# Mutating an antibody Fv against an Actinomycetes carrier domain-containing protein

Target, a carrier domain-containing protein from Actinomycetes: MRRTVWFASRERVSVEHGERVVQRRAELTGELLAYFGSMAARELGADEDIFALGLVNSLRSLEIVVHVEQSYGITVEVEDLELDNFRTAARAAAFVERKLSGSDL

Starting Fv, with heavy (HC) and light (LC) chains each numbered sequentially: VH: EVQLLESGGGLVQPGGSLRLSCAASGFTFSPNLMSWVRQAPGKGLEWVSAILYSDSFTYYADSVKGRFTISRDNSKNTLYLQMNSLRAEDTAVYYCARKRYLLGRRSDLWGRGTLVTVSS VL: QSVLTQPPSVSAAPGQKVTISCSGSSSDLEDSKFSWYQQLPGTAPKLLIYDNNKRPSGIPDRFSGSKSGTSATLGITGLQTGDEADYYCGTVDKIKEQKVFGGGTKLTVL

Here is the predicted structure of the unmutated complex.
């Protein structure tokens, strides 16, 4: 009986993709944390809200958008221009990962 | 004034290696997304590889995975493609391309291509 | 094997309009965005459409794009002899994280 070798191959591809996504999210969080820390001139935790802490106002959020678009080759749409996407390094990393899923290469 | 120029193509035997370069001028290379796209003579476009700002984010077509390595040297404004274990089916014109985003607007730049011929 | 299918050729007279289809068969393409490229004879490709329906600067509005499911369409109105070229669609397989091009469509302006 030739089992489901081709089904097992497809399952392995899906698992490997999921592992890449998790690893990529962790790397993005680290990179964006370094960027946010540089903007705020202090060390930050991945879940520290840079707007609530008064470190960056909404007028400077455009710099974050430009940085994110240029660094990761993604498009930030008008619908994406919400402070919640960029409040913390962890949220920005999640946003970038979501946009990378449909981004052109 | 703004351009990409590929070099390093040529004739090579199967199993051989070649390193392609793509030099950028008239713009700052980083933080642009860069890619390689090839076109066999008389055939369509085939995407080969892409690289983001850092070497942590590289992408490859199945046809080249494990044999080709994309890299960039931002201080030299140069993109590279190291091609190992070359096969006849790798014969193509190789284009480098830049994708640039600014506030949701995209612009692309393509080089003129460099010919790689893999033949005995 | 191409995941994106395009007709090999289309033709129309100057001033007419034409559409070029691009059909994907994989559900992995449902959320992907399409781009379109023009390749004039002997030249490198040029981006015409990105993100399904957006034009980069310098591309006239007689070029348009749309998407339905895993398929995309390029529209060209007011055809000119200079539009005679090969046209490619492109998109990303989000599971494999790889770009794919369609096989290309030769447009002849009669």
């Amino acid at each position: 009986m030739r089992r489901t070798v081709w089904f097992a191959s497809r399952e392995r591809v899906s698992v490997e993709h999921g592992e890449r996504v998790v690893q990529r999210r962790a790397e993005l969080t680290g990179e964006l944390l370094a960027y946010f820390g540089s903007m705020a001139a202090r060390e930050l935790g991945a879940d520290e809200d840079i707007f609530a802490l008064g470190l960056v106002n909404s007028l400077r959020s455009l710099e974050i958008v430009v940085h994110v678009e240029q660094s990761y080759g993604i498009t930030v749409e008008v619908e994406d221009l919400e402070l919640d996407n960029f409040r913390t390094a962890a949220r920005a990393a999640a946003f970038v990962e979501r946009k990378l899923s449909g981004s052109d290469l | 004034e703004v351009q990409l120029l590929e070099s390093g193509g040529g004739l090579v035997q199967p199993g051989g290696s070649l390193r392609l370069s793509c030099a950028a001028s008239g713009f700052t290379f980083s933080p642009n997304l860069m890619s390689w796209v090839r076109q066999a003579p008389g055939k369509g476009l085939e995407w080969v590889s892409a690289i983001l700002y850092s070497d942590s984010f590289t992408y490859y077509a199945d046809s080249v995975k494990g044999r080709f390595t994309i890299s960039r040297d931002n201080s030299k404004n140069t993109l590279y493609l190291q091609m190992n274990s070359l096969r006849a089916e790798d014969t193509a014109v190789y284009y480098c391309a830049r994708k640039r985003y600014l506030l949701g607007r995209r612009s692309d730049l393509w080089g003129r291509g460099t010919l790689v011929t893999v033949s005995s | 094997q191409s995941v994106l299918t395009q007709p090999p050729s289309v033709s129309a007279a100057p001033g007419q309009k034409v559409t070029i289809s691009c059909s994907g068969s994989s559900s992995d393409l449902e959320d992907s965005k399409f781009s379109w490229y023009q390749q004039l004879p002997g030249t490198a490709p040029k981006l015409l459409i990105y993100d399904n329906n957006k034009r980069p600067s310098g591309i006239p509005d007689r070029f348009s794009g749309s998407k339905s499911g895993t398929s995309a369409t390029l529209g060209i109105t007011g055809l000119q002899t200079g539009d005679e070229a090969d046209y490619y669609c492109g998109t990303v397989d989000k599971i494999k994280e790889q770009k794919v091009f369609g096989g290309g469509t030769k447009l002849t302006v009669l």

All structures and outcomes here are computed predictions, not laboratory measurements.

## 1. HC L103F + LC D28E

HC Leu103 hydrogen-bonds through its backbone to target Glu69, and LC Asp28 grazes target Arg10. The substitutions are predicted to be about neutral for affinity, so the starting design remains the parent.

HC Phe103 keeps that bond and packs against target Leu62, Val65 and Val66, while LC Glu28 forms a salt bridge with Arg10. These added contacts leave the flat result unexplained.

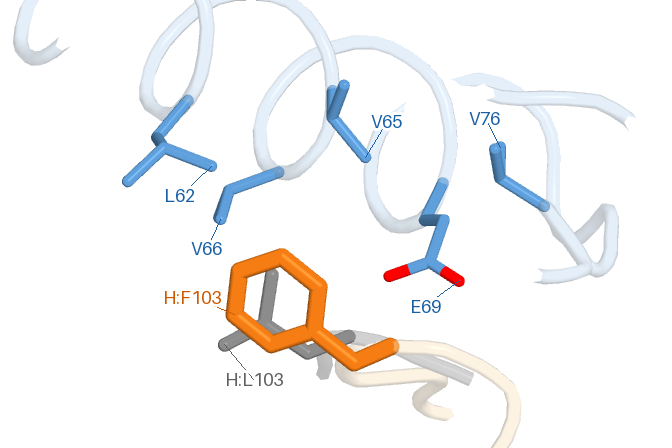
HC L103F (old side chain gray, new orange) beside target Leu62, Val65, Val66 and Glu69 (blue). Each close-up shows one of several predicted models, with close polar atoms joined by dashes; the description keeps to bonds found in a majority of the models.

## 2. HC F57Y + LC I95S

HC Phe57, in CDR-H2, rests on target Arg24 and Leu28; LC Ile95, in CDR-L3, contacts target His17. Compared with the parent, the computed outcome is positive for binding, and this mutant becomes the parent.

HC Tyr57 packs against target Arg24 and Leu100 and hydrogen-bonds to target Glu97. LC Ser95 makes no lasting contact, so the tyrosine hydroxyl is a plausible contributor, though neither mutation is tested alone.

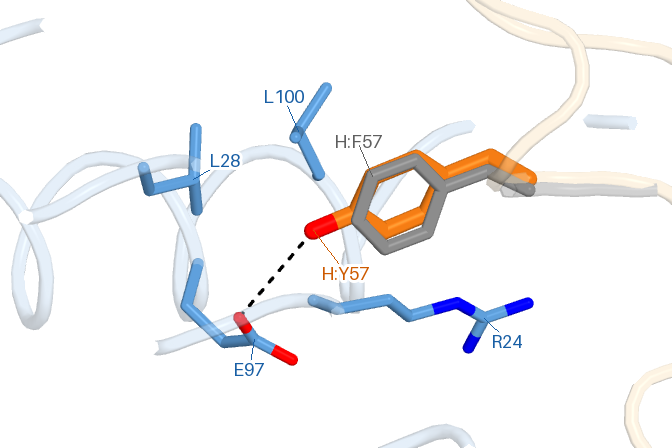
HC F57Y with target Arg24, Leu28, Glu97 and Leu100, the old binder overlaid on the new pose.

## 3. HC Y53P + HC Y57F

In CDR-H2, HC Tyr53 lies against target Tyr72 and Leu100, and HC Tyr57 bonds to target Glu97. The modelled interface weakens greatly, and the parent stays.

The binder shifts, placing HC Pro53 against target Gln70 through Tyr72. HC Phe57 cannot make the hydrogen bond, and proline may also distort the loop.

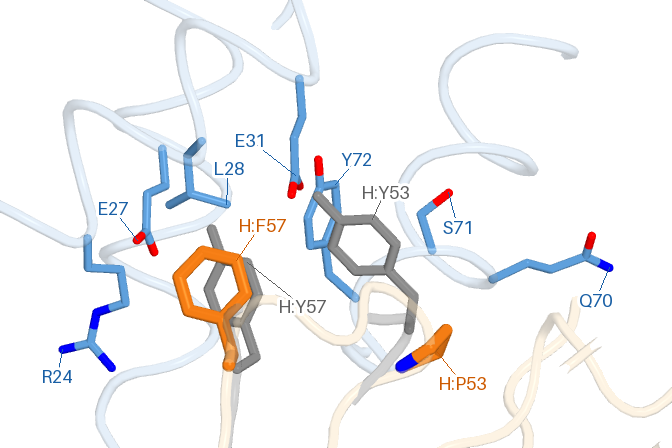
HC Y53P + Y57F overlaid near target Arg24, Leu28, Ser71 and Tyr72.

## 4. HC Y53P + LC K94S

HC Tyr53 again gives up its ring, now alongside LC Lys94, which brushes target Ser101 and Gly102. This mutant is predicted to bind more weakly than the parent and is dropped.

HC Pro53 meets target Gln70 through Gly73 in a shifted pose, while LC Ser94 stays peripheral. With HC Tyr57 retained, the proline is the likelier cause.

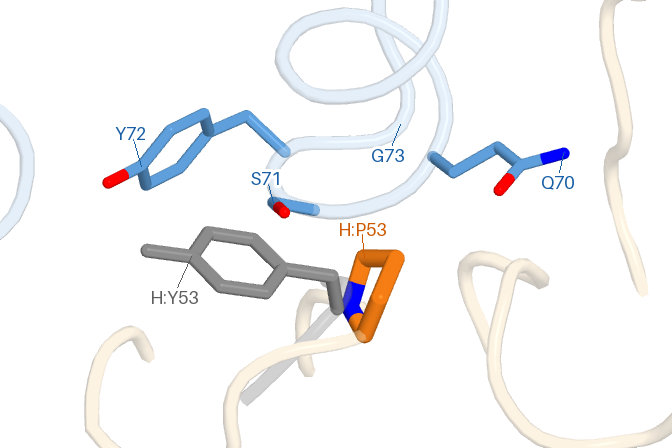
HC Y53P overlaid beside target Gln70 through Gly73.

## 5. HC Y53V + HC Y57F

Valine replaces the HC Tyr53 ring on target Tyr72 and Leu100, and HC Tyr57 loses its hydroxyl. The substitutions reduce predicted affinity, so the parent stands.

The pose moves, HC Val53 packs only on target Ser71, and the bond to target Glu97 disappears. Valine is probably too short to span the tyrosine's patch.

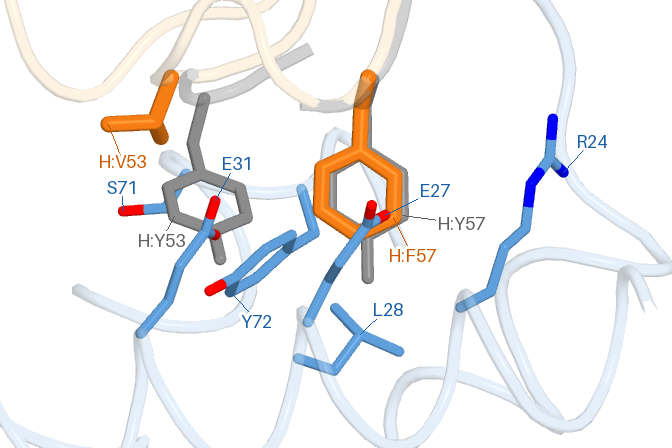
HC Y53V + Y57F overlaid near target Arg24, Leu28 and Ser71.

## 6. HC L33Q + HC K99S

HC Leu33, in CDR-H1, skims target Tyr72, Gly73 and Ser103. HC Lys99, in CDR-H3, packs against target Asp104 and Leu105 and bonds to the latter's backbone. The computed outcome is strongly negative for binding, and the pair is discarded.

The mutant cannot be placed reliably, so its contacts are unknown. Losing the lysine may release the target's C-terminal tail.

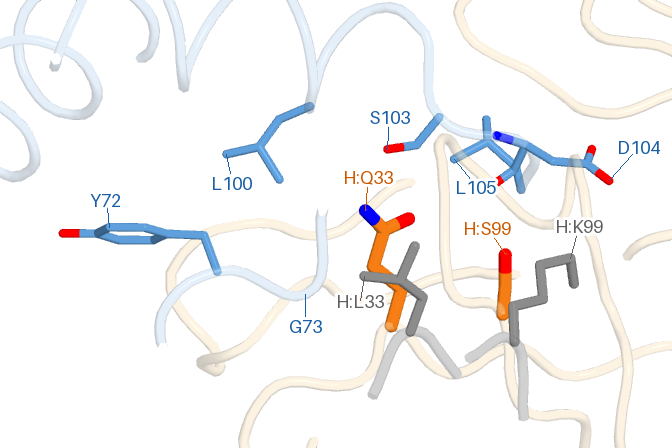
HC L33Q + K99S laid onto the parent's pose, near target Ser103, Asp104 and Leu105.

## 7. HC P31Y + HC T58E

HC Pro31, in CDR-H1, nestles against target Ser71 through Gly73; HC Thr58 only grazes target Arg20 and Arg24. The mutations weaken the modelled interface and are not kept.

HC Tyr31 retains only Ser71 as the binder moves, and HC Glu58 hardly engages. The bulky ring probably fits this helix end less well than proline.

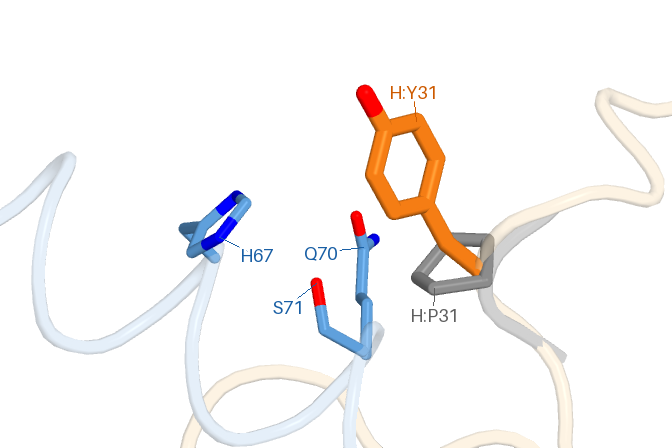
HC P31Y overlaid beside target His67, Gln70 and Ser71.

## 8. HC S56Y + LC K99W

HC Ser56 hydrogen-bonds to target Arg24 and Glu27, and LC Lys99 forms a salt bridge with target Asp104. This mutant is expected to be a much weaker binder, leaving the parent in place.

Both aromatics pack against the old partners, but the hydrogen bonds and salt bridge vanish. Bulk seems a poor substitute for polar pairing with these charged residues.

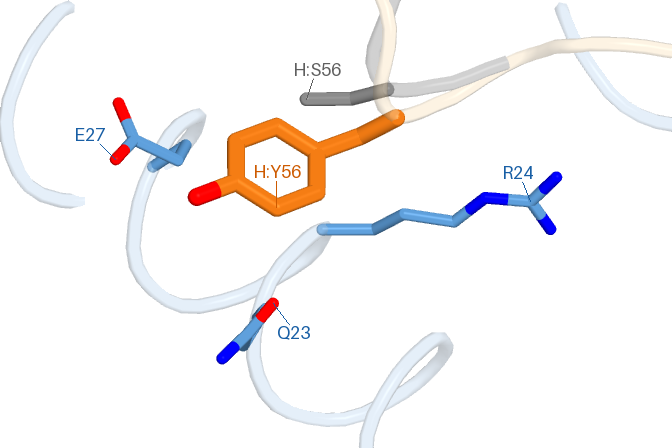
HC S56Y with target Gln23, Arg24 and Glu27.

## 9. HC L33Q + HC Y101K

HC Leu33 sits loosely by target Ser103, and HC Tyr101, in CDR-H3, lightly touches target Gly73 and Thr75. The substitutions enhance predicted affinity, and both pass into the new parent.

HC Gln33 hydrogen-bonds to Ser103, while HC Lys101 packs against Thr75 and forms a salt bridge with target Glu77. Either polar pairing could help. Since glutamine is tolerated here, suspicion for mutant 6 falls on HC K99S.

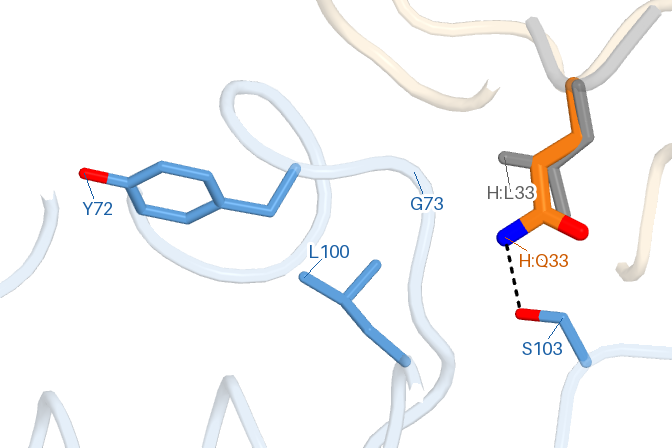
HC L33Q with target Tyr72, Gly73, Leu100 and Ser103.

## 10. HC P31R + HC L52T

HC Pro31 now covers target Gln70 through Gly73, and HC Leu52 leans on target Leu100 and Ser103. The computed effect on binding is sharply negative, so the parent stays.

In a shifted pose, HC Arg31 bonds to the target Ser71 backbone, HC Thr52 makes only glancing contacts, and HC Gln33 loses Ser103. The new hydrogen bonds apparently cannot repay the lost packing.

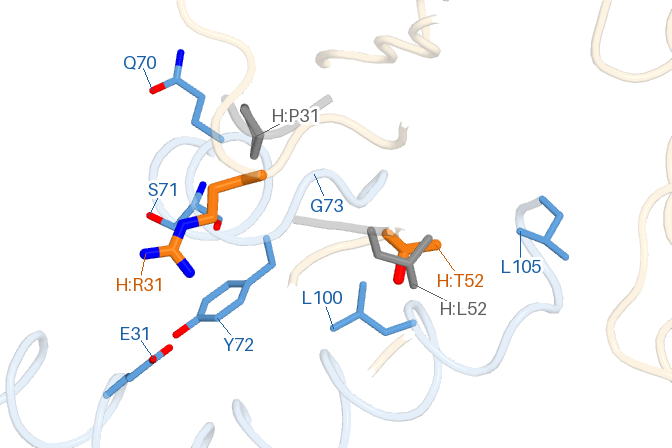
HC P31R + L52T with target Ser71, Tyr72, Leu100 and Leu105.

## 11. HC Y53T + HC Y57F

HC Tyr53 spans target Leu28, Tyr72 and Leu100, while HC Tyr57 bonds to target Glu97. Modelling shows a far weaker interface, and the mutant is set aside.

HC Thr53 bonds to the target Ser71 backbone but reaches neither leucine, and HC Phe57 loses Glu97. HC Pro31 is also displaced, suggesting that the tyrosines help set the whole pose.

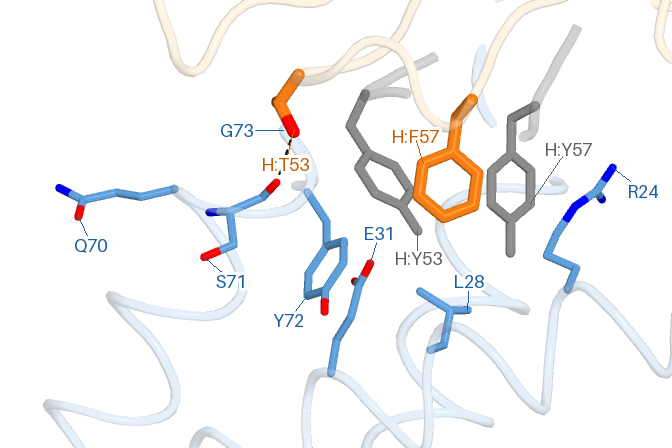
HC Y53T + Y57F with target Arg24, Leu28, Ser71 and Tyr72.

## 12. HC Y57E + HC K101N

HC Tyr57 contacts target Arg24, Glu97 and Leu100; HC Lys101 pairs with target Glu77. Versus the parent, this mutant is predicted to bind far more weakly and is dropped.

The pose shifts, and HC Glu57 forms salt bridges with target Arg20 and Arg24 but approaches the like-charged target Glu27. HC Asn101 exchanges its salt bridge for hydrogen bonds. Repulsion and lost ring packing may compound that exchange.

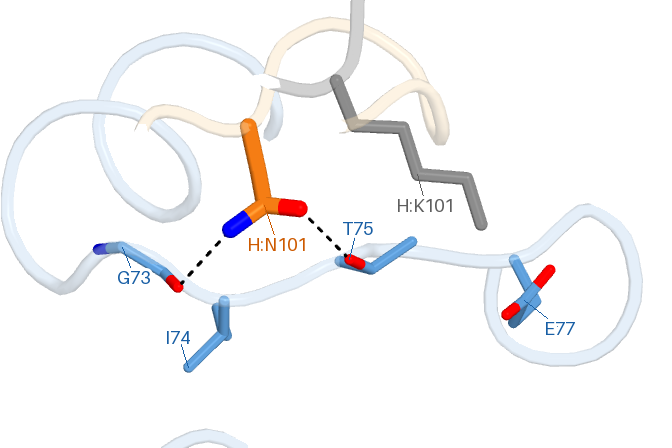
HC K101N with target Gly73, Ile74, Thr75 and Glu77.

## 13. HC T58I + HC K101N

HC Thr58 scarcely reaches target Arg24, whereas HC Lys101 engages target Thr75 and Glu77. The substitutions lower predicted affinity, and the parent is retained.

HC Ile58 has no stable contact, and HC Asn101 hydrogen-bonds to target Gly73 and Thr75. A neutral amide probably suits this acidic spot less well than lysine, although the isoleucine may contribute.

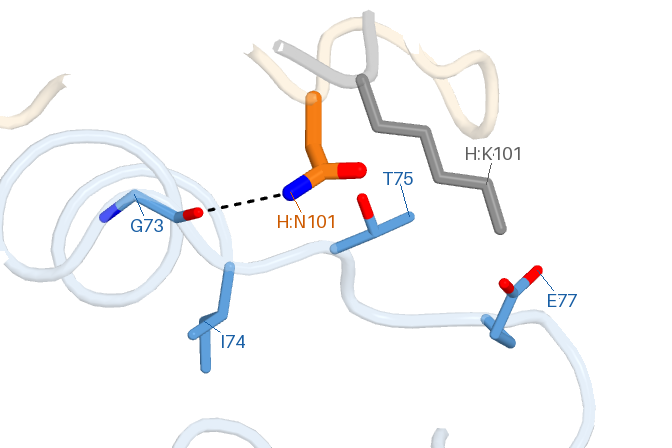
HC K101N beside target Gly73, Thr75 and Glu77.

## 14. HC P31L + HC Y57F

HC Pro31 hugs target Gln70 through Gly73, and HC Tyr57 offers its hydroxyl to target Glu97. The computed outcome is negative for binding, so neither mutation is kept.

HC Leu31 holds only Gln70. HC Phe57 still packs against target Arg24 and Leu100 but lacks the hydrogen bond. Either loss could account for the decline.

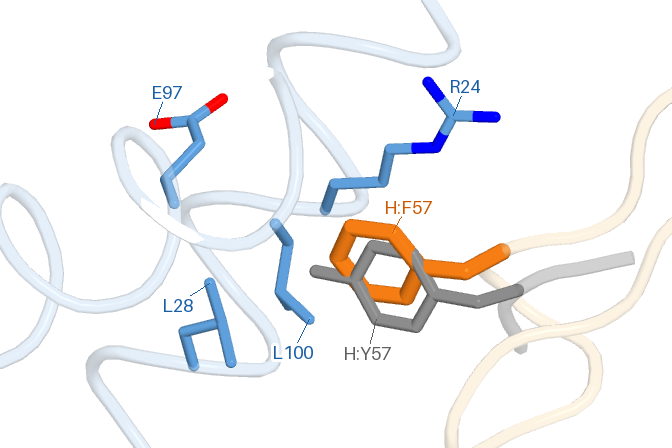
HC Y57F with target Arg24, Leu28, Glu97 and Leu100.

## 15. HC P31I + HC K101R

HC Pro31 sits at the target's helix end around Ser71, and HC Lys101 pairs with target Glu77. The modelled interface becomes much weaker, and the parent stands.

HC Ile31 makes little contact. HC Arg101 pairs with target Asp104 instead, and LC Lys99 loses its packing there. Positive charge alone may not suffice if it finds a different partner.

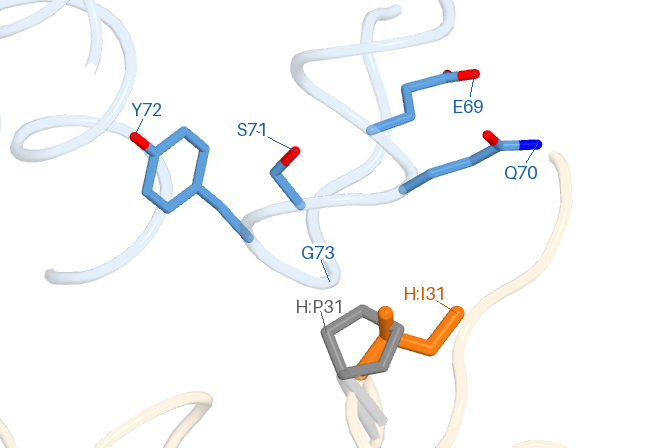
HC P31I beside target Glu69 through Gly73.

## 16. HC P31A + HC L52M

HC Pro31 lines target Gln70 through Gly73, while HC Leu52 touches target Leu100 and Ser103. This mutant is expected to bind much less tightly than the parent and is discarded.

HC Ala31 keeps only target Ser71, and HC Met52 meets target Leu100 and Leu105 in an altered pose. Small and large replacements alike lose packing, hinting that proline's shape matters.

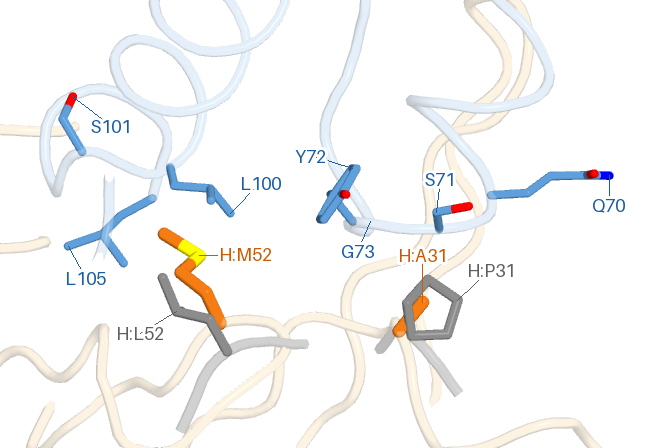
HC P31A + L52M with target Ser71, Leu100 and Leu105.

## 17. HC Y53M + HC Y57H

HC Tyr53 and HC Tyr57 both pack against target Leu100, with Tyr57 also bonding to target Glu97. The substitutions greatly reduce predicted affinity and are not carried forward.

The binder shifts, bringing HC Met53 and HC His57 against target Glu31, where histidine forms a hydrogen bond. Neither holds Leu100, so the larger rings probably fill this surface better.

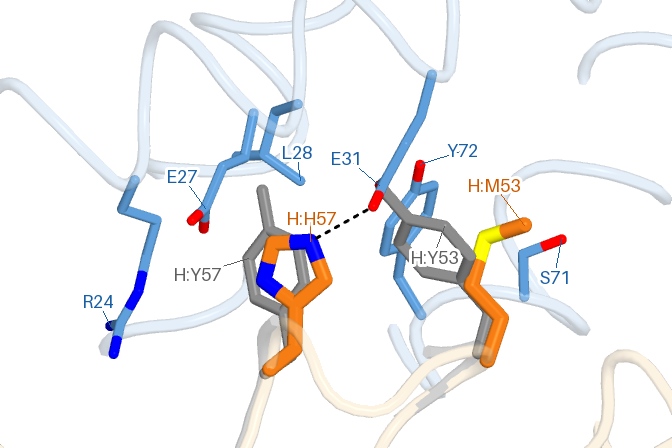
HC Y53M + Y57H overlaid near target Leu28, Glu31, Ser71 and Tyr72.

## What the target wants

The best design carries HC L33Q + HC F57Y + HC Y101K + LC I95S. It is predicted to bind far better than the starting Fv, with a confidently modelled interface.

Its sequence: VH: EVQLLESGGGLVQPGGSLRLSCAASGFTFSPNQMSWVRQAPGKGLEWVSAILYSDSYTYYADSVKGRFTISRDNSKNTLYLQMNSLRAEDTAVYYCARKRKLLGRRSDLWGRGTLVTVSS VL: QSVLTQPPSVSAAPGQKVTISCSGSSSDLEDSKFSWYQQLPGTAPKLLIYDNNKRPSGIPDRFSGSKSGTSATLGITGLQTGDEADYYCGTVDKSKEQKVFGGGTKLTVL

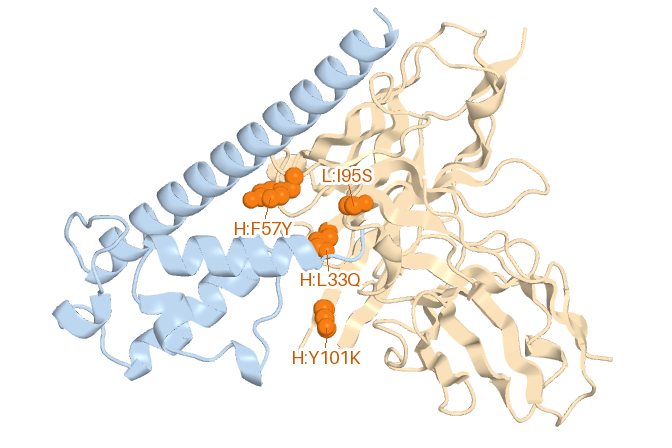
The final complex, with the target pale blue, the binder pale orange and mutated side chains as orange spheres.

Against the target's helices, the predictions favor proline at HC 31 and tyrosines at HC 53 and 57. The tyrosines join HC Leu52 around target Leu100, and HC Tyr57 bonds to target Glu97. Nearby, small polar HC Ser56 bonds to target Glu27, and acidic LC Glu97 pairs with target Arg20.

Along the target's loops, they favor matched chemistry: lysine at HC 101 for target Glu77, glutamine at HC 33 for target Ser103, and basic HC Lys99, HC Arg106 and LC Lys99 around target Asp104. Target Leu105 takes nonpolar packing from HC Trp47, HC Ala50, HC Tyr59 and LC Val92.

The predictions disfavor replacing the proline or either of the HC 53 and 57 tyrosines, removing those lysines, or trading polar pairs for bulk. Because every mutant carries two changes, these single-position preferences remain inferences.